User: A tryptophan stands out in one of the loops at this site on my target, a universal stress protein from an Anaerolineales bacterium, or possibly one domain of it. How does my 68-residue minibinder sit against it?
Target: MFAHLLVPLDGSPFAEVALKAAVDLADKYQSRLLLVYVVNVPHAASAFADEAHDQLLDHIRHRVFADALAYLEAKEIGLRQQGYRVASKLIEGQDVADTILEIAREELVDTIVMCTHGRSGIGRWVFGSVAEKVLRGAEIPLLLLRPESEGDA
Starting binder: MITKEEAKEEVADILEVLDIDPENFKLVSNRKGRYEDDELAIFEADNGDKKYYFILFPNGDVLVLVTR

Computed backbone of the complex, before any changes:
Amino acid sequence: MFAHLLVPLDGSPFAEVALKAAVDLADKYQSRLLLVYVVNVPHAASAFADEAHDQLLDHIRHRVFADALAYLEAKEIGLRQQGYRVASKLIEGQDVADTILEIAREELVDTIVMCTHGRSGIGRWVFGSVAEKVLRGAEIPLLLLRPESEGDA
Amino acid sequence: MITKEEAKEEVADILEVLDIDPENFKLVSNRKGRYEDDELAIFEADNGDKKYYFILFPNGDVLVLVTR
């Protein structure tokens, strides 16, 4: 357990919390890290058959993909320079959670590390739709992290 | 040291997502190799379809394991 960790990234501070926890585990267990960024760009142009609309969507897709790639490469390079065993995967998927689960199976990951969206004033778990679907569908260990109190460091 | 009641409250939202009746949430054991500084509580529960283990860490993190 904790030999091959999958960390879903989406550029959010929640994903960064999960990454930090995974790095801490890798320090303790010499884990391999797999960083996964799933890009979901809506496919809606076919219903309207508008060529200018399609070109705009393609432009947006390329920009979103390029931004995600730059982010992911920066993380991978930085961690590798610090001596961690890290790989990354950037993929386009219509269902982010299903894509994460599929990659975890294909890459023989043993643990998924995720952070939830935060807390409602009582210290409860606030699941986003991706985290909820991963929790429901995971057939491997899922490490769930709660962020610190909102606004506190 | 976390109590069964405290553990149920800590994971209540997780149990809800997994459709687990809180009455099925049971303490399995504390880990013997960890005493005062690394005490871990292990719980089990099922939803009639899958069986889960929950490992609650002192920092509030939860490891969810599915079996079968």
């Amino acid at each position: 357990m904790f030999a091959h960790l999958l960390v879903p990234l989406d550029g959010s501070p929640f994903a960064e919390v999960a990454l930090k926890a995974a790095v801490d585990l890798a320090d303790k267990y010499q884990s391999r890290l797999l960083l996964v960024y799933v890009v979901n760009v809506p496919h809606a142009a076919s219903a309207f058959a508008d060529e200018a609309h399609d070109q705009l969507l393609d432009h947006i897709r390329h920009r979103v993909f390029a931004d995600a790639l730059a982010y992911l490469e920066a993380k991978e390079i930085g961690l590798r320079q610090q001596g961690y065993r890290v790989a990354s995967k950037l993929i386009e998927g219509q269902d982010v959670a299903d894509t994460i689960l599929e990659i975890a199976r294909e890459e023989l990951v043993d643990t998924i590390v995720m952070c939830t969206h935060g807390r409602s004033g009582i210290g409860r778990w606030v699941f986003g739709s991706v985290a909820e679907k991963v929790l429901r569908g995971a057939e491997i260990p899922l490490l769930l992290l709660r962020p610190e109190s909102e606004g506190d460091a | 040291m976390i109590t069964k009641e405290e553990a149920k409250e800590e994971v209540a939202d997780i149990l809800e997502v997994l459709d687990i009746d809180p009455e099925n949430f049971k303490l399995v054991s504390n880990r013997k190799g960890r005493y005062e500084d690394d005490e871990l509580a292990i719980f089990e529960a099922d939803n009639g379809d899958k069986k889960y283990y929950f490992i609650l860490f002192p920092n509030g993190d939860v490891l969810v394991l599915v079996t079968r």

Reply: All structures and outcomes here are computed, and none rests on a measured affinity. That tryptophan, the target's Trp125, lines a hydrophobic patch with Phe127, Leu135 and Leu144. The binder's first helix lies across the patch, while its fourth strand pairs with the target strand running from Leu142 to Leu145. Each trial mutates the baseline, the best design so far.

User: In the first trial, what is the expected effect of Gly33→Asp?

Reply: Binding is likely comparable to the baseline. Gly33, in a binder loop, has no steady contact, and Asp only grazes the target's Lys28 and Tyr29. A backbone hydrogen bond from the binder's Gly60 to the target's Arg146 disappears at no evident cost. Gly33 stays.

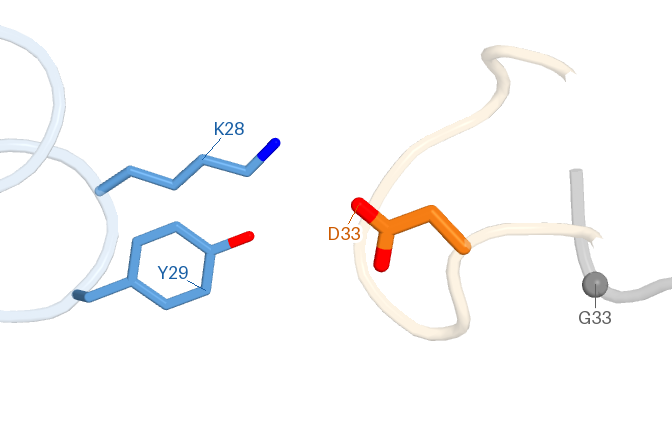
Gly33→Asp near the target's Lys28 and Tyr29, with the old residue in gray, the new one in orange and target residues in blue. In every panel, a dashed line is a polar contact in that particular model; the discussion ignores those that don't recur across predictions.

User: Would Val64→Phe hurt how the binder sticks?

Reply: Yes, it is predicted to hurt badly. Val64, in the fourth strand, rests against the target's Leu135 and forms a backbone hydrogen bond with Leu142. With Phe, the complex cannot be modelled reliably. The ring may be too large to fit while the strands stay paired. Val64 stays.

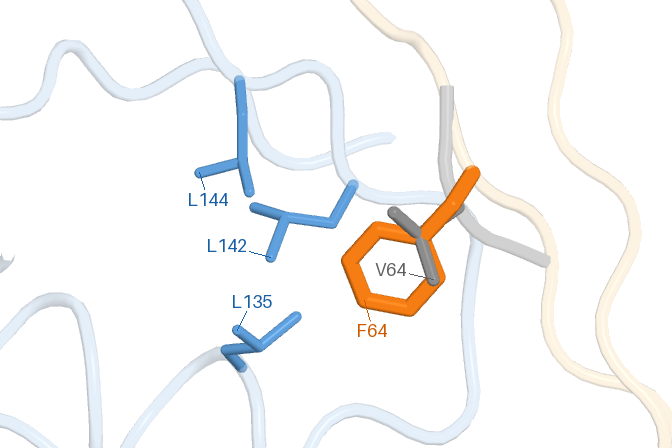
Val64→Phe with the target's Leu135, Leu142 and Leu144.

User: Imagine the baseline with only Glu9→Asp. How would its affinity compare?

Reply: Predicted affinity is roughly unchanged. Glu9, in the first helix, has no consistent partner, and the shorter Asp merely brushes the target's Gly123. The mutation is not kept.

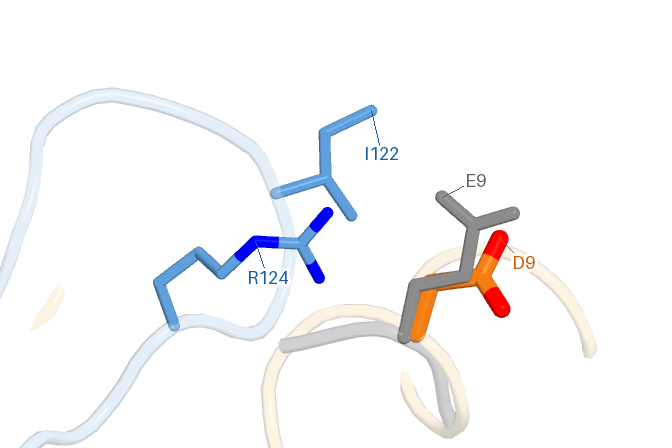
Glu9→Asp near the target's Ile122 and Arg124.

User: Does Leu65→Thr weaken binding?

Reply: No, it strengthens predicted binding. Both side chains lie against the target's Pro141, and the binder's Gly60 loses its bond to Arg146, so the contacts don't explain the gain. Thr branches at its beta carbon, a shape that favors strands, and may steady the binder's fourth strand. Thr65 joins the baseline.

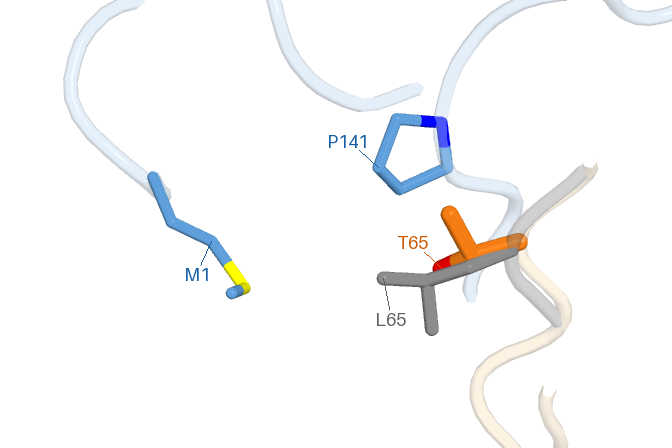
Leu65→Thr with the target's Met1 and Pro141.

User: With Val66→Leu, would the binder hold on more firmly?

Reply: No, it is expected to hold about as firmly as before. At this end of the fourth strand, Val and Leu both lean on the target's Glu139, and the extra carbon finds no new partner. Val66 stays.

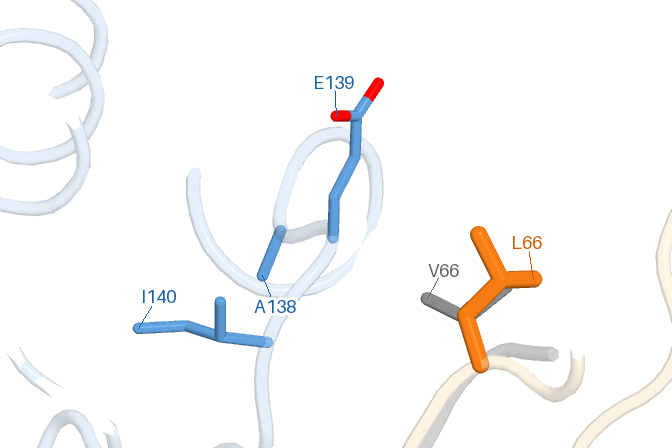
Val66→Leu beside the target's Ala138, Glu139 and Ile140.

User: Is the Asp61→Ile variant worse at binding than the baseline?

Reply: Yes, it is predicted to be far worse. Asp61, early in the fourth strand, sits against the target's Leu145. Ile instead touches Trp125 and pairs its backbone with Leu144, the role the binder's Val62 plays in the starting design. Further along, Leu63 loses the target's Pro141 and Val64 loses Leu135. This suggests that the strand slips out of register, perhaps because Ile is drawn toward the hydrophobic patch. Asp61 stays.

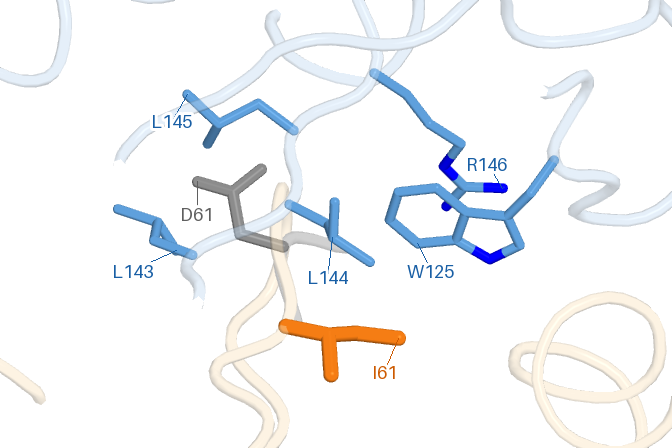
Asp61→Ile with the target's Trp125 and Leu143 through Arg146.

User: What outcome is expected for Val17→Met + Val64→Ile?

Reply: Binding is likely impaired. Val17, in the first helix, nestles among the target's Phe127, Glu132, Leu135 and Arg136, and Met keeps all those partners. Ile64 retains the backbone bond to the target's Leu142 but touches Leu144 in place of Leu135. Either larger side chain might disturb the fit, and this trial cannot separate them. Neither is kept.

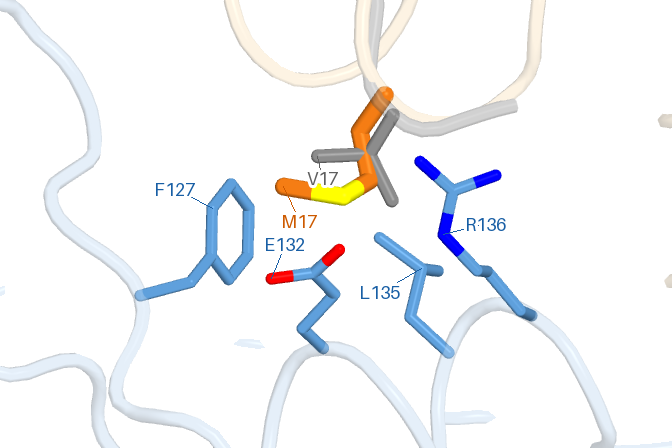
Val17→Met among the target's Phe127, Glu132, Leu135 and Arg136.

User: Would Phe57→Glu + Leu63→Ala hurt binding?

Reply: Yes, the predicted loss is large, and no trustworthy pose emerges. In the baseline, Phe57 of the third strand covers the target's Leu143, while Leu63 of the fourth reaches Met1, Phe2, Pro141 and Leu143. Adding a charge and trimming a side chain probably dismantles this hydrophobic cluster, though each mutation's share is unknown. Both are discarded.

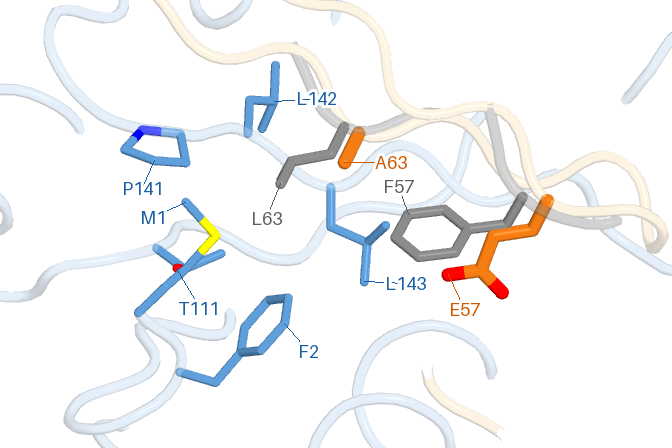
Phe57→Glu + Leu63→Ala with target residues including Met1, Phe2, Pro141 and Leu143.

User: Suppose the only difference is Glu10→Ala. How does affinity compare?

Reply: Computed affinity is about the same. Glu10, in the first helix, makes a salt bridge with the target's Arg146 and backbone hydrogen bonds to Arg146 and Trp125. Ala keeps only the bond to Trp125. The salt bridge therefore seems to add little, as is common for charge pairs that compete with water. Glu10 stays.

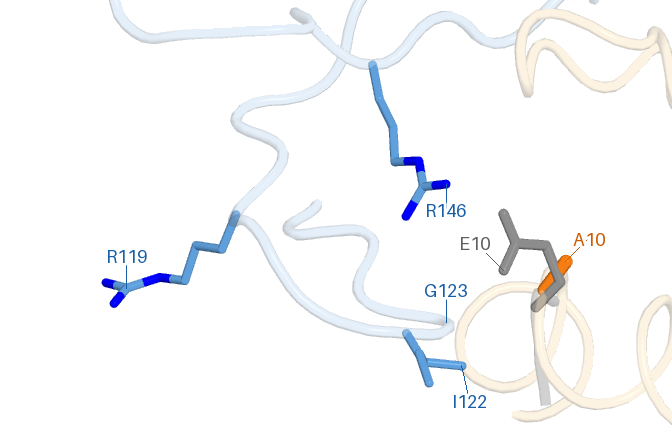
Glu10→Ala near the target's Arg119, Ile122, Gly123 and Arg146.

User: Does Val17→Leu + Gly60→Phe weaken binding?

Reply: Yes, in the prediction it does. Leu17 keeps the partners Val had, and Phe60, at the start of the fourth strand, only skims the target's Trp125 and Arg146, as Gly did. The binder's Ile14, however, loses the target's Leu144. Added bulk may nudge the helix, but either mutation could be responsible. Neither is kept.

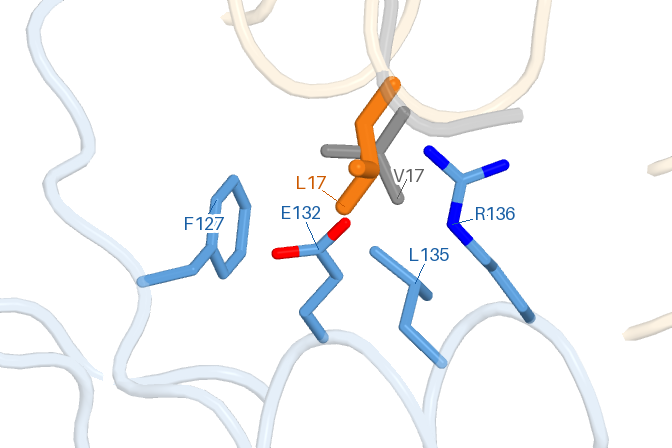
Val17→Leu among the target's Phe127, Glu132, Leu135 and Arg136.

User: Would Val17→Glu give a firmer hold?

Reply: No, the predicted hold is less firm. Glu gains a salt bridge with the target's Arg136, but loses Phe127 and brings its negative charge close to Glu132. Repulsion and lost hydrophobic contact plausibly outweigh the new pairing. Val17 stays.

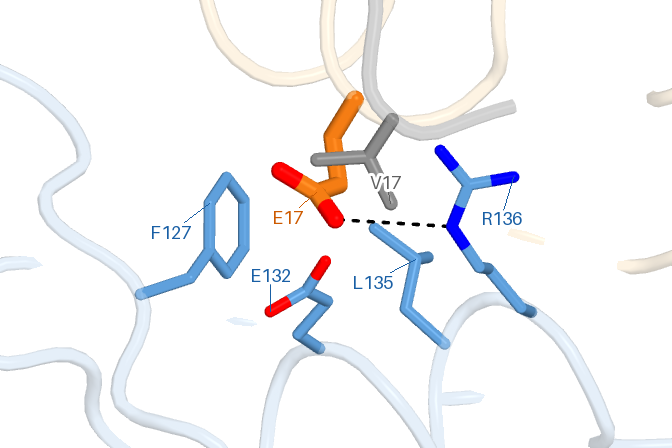
Val17→Glu among the target's Phe127, Glu132, Leu135 and Arg136.

User: Is the Val66→Pro variant a worse binder than the baseline?

Reply: No, it is predicted to be better. Pro keeps the contact with the target's Glu139 and adds Ile140. Its ring also restricts the backbone, which may set the end of the strand against this target loop in a way that Val and Leu do not. Pro66 joins Thr65 in the baseline.

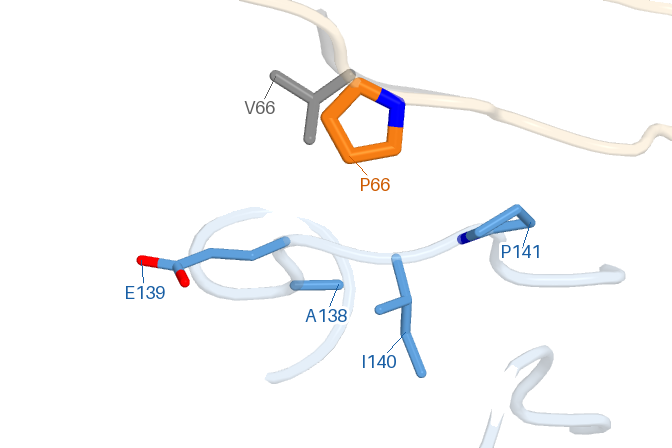
Val66→Pro against the target's Ala138, Glu139, Ile140 and Pro141.

User: What is the expected effect of Ile14→Asn?

Reply: Binding is likely to be severely impaired. Ile14 reaches from the first helix into the target's Trp125, Phe127, Leu135 and Leu144. Asn keeps only Phe127 and Leu135, and a new contact between the binder's Asp13 and Phe127 does not compensate. A polar amide probably pays heavily for leaving water to sit among these nonpolar groups. Ile14 stays.

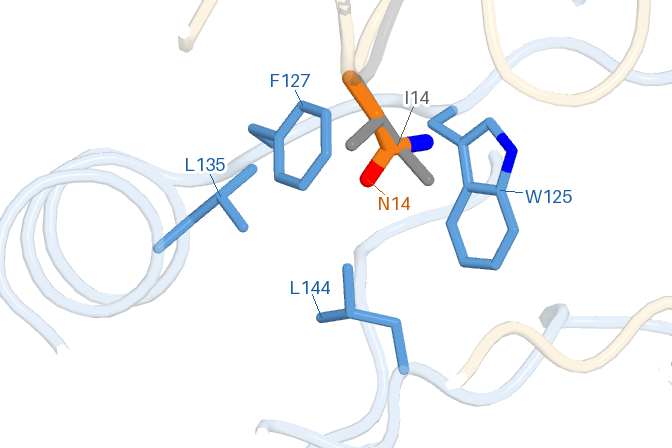
Ile14→Asn with the target's Trp125, Phe127, Leu135 and Leu144.

User: Would Glu9→Thr hurt the binder's grip?

Reply: No, it likely has no real effect. Glu9 now grazes the target's Gly123, and Thr lightly touches both Gly123 and Ile122. With Glu, Asp and Thr faring alike, this position appears peripheral. Glu9 stays.

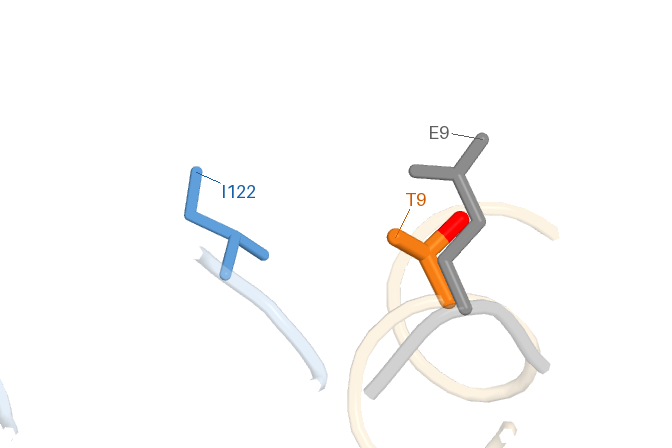
Glu9→Thr near the target's Ile122.

User: Imagine a version carrying Glu10→Arg + Leu27→Phe. How would its affinity compare?

Reply: Its predicted affinity is higher. Arg10 gives up the salt bridge to the target's Arg146 and keeps the backbone bond to Trp125. Position 27, in the binder's first strand, has no steady target contact as either Leu or Phe. The new contacts come from the binder's Tyr35, in a loop, which settles against the target's Lys28 and Tyr29 and hydrogen-bonds to the Lys28 backbone. The effect may be indirect, and neither mutation can be credited alone. Both join the baseline.

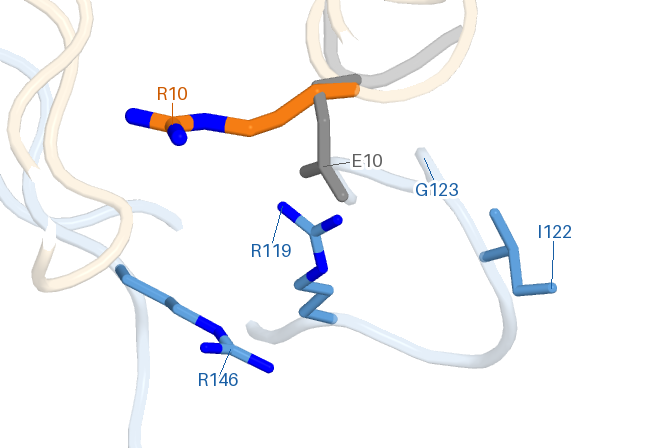
Glu10→Arg near the target's Arg119, Ile122, Gly123 and Arg146.

User: Does Thr65→Ile weaken binding?

Reply: No, predicted binding looks unaffected. Ile rests on the target's Pro141 just as Thr does. Both are beta-branched and Leu is not, which fits the idea that shape matters more here than Thr's hydroxyl. Thr65 stays.

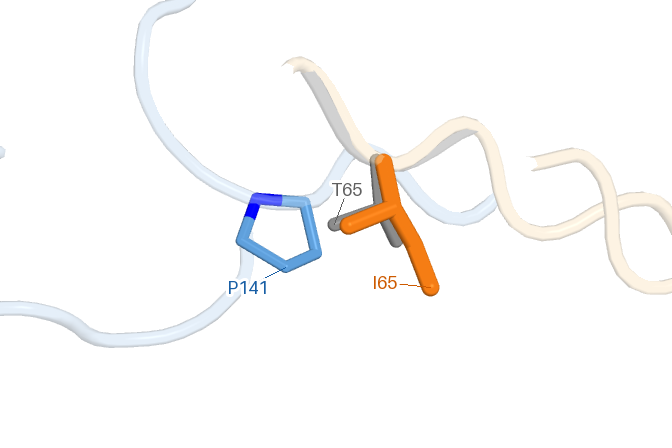
Thr65→Ile against the target's Pro141.

User: Which design comes out best overall?

Reply: The one carrying Glu10→Arg + Leu27→Phe + Leu65→Thr + Val66→Pro. It is predicted to bind far better than the starting design, and its interface is modelled with confidence.
Final binder: MITKEEAKERVADILEVLDIDPENFKFVSNRKGRYEDDELAIFEADNGDKKYYFILFPNGDVLVTPTR

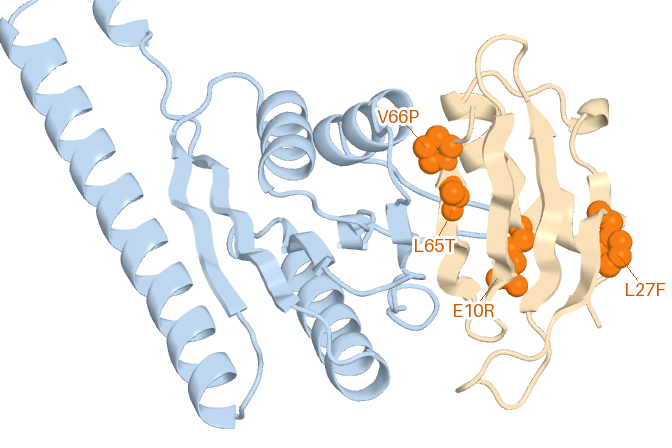
The final complex, with the target in pale blue, the binder in pale orange and side chains that differ from the start as orange spheres.

User: What does this target want from a binder?

Reply: The predictions favor a helix that lays compact hydrophobic side chains on the patch around the target's Trp125, Phe127 and Leu135. The binder's Ile14 and Val17 do this, with Leu18 alongside. At the rim, its Asp13 and Asp19 pair with the target's Arg124 and Arg136, and Tyr35 meets Lys28 and Tyr29, though no trial mutates these residues.

They also favor a strand held in register, with the binder's Val62 and Val64 bonded through the backbone to the target's Leu144 and Leu142. Asp suits position 61, a beta-branched residue suits 65, and Pro suits 66. Phe57 and Leu63 are best kept as a hydrophobic pair over the target's Leu143. Binder positions 9, 10 and 33 tolerate the replacements tried.

The predictions argue against polar Asn at 14, a negative charge at 17, Ile at 61 and an aromatic ring at 64. Larger hydrophobic residues at 17 also look unpromising, although they appear only alongside other mutations. Overall, close hydrophobic fit and intact strand pairing seem to matter more than an extra salt bridge.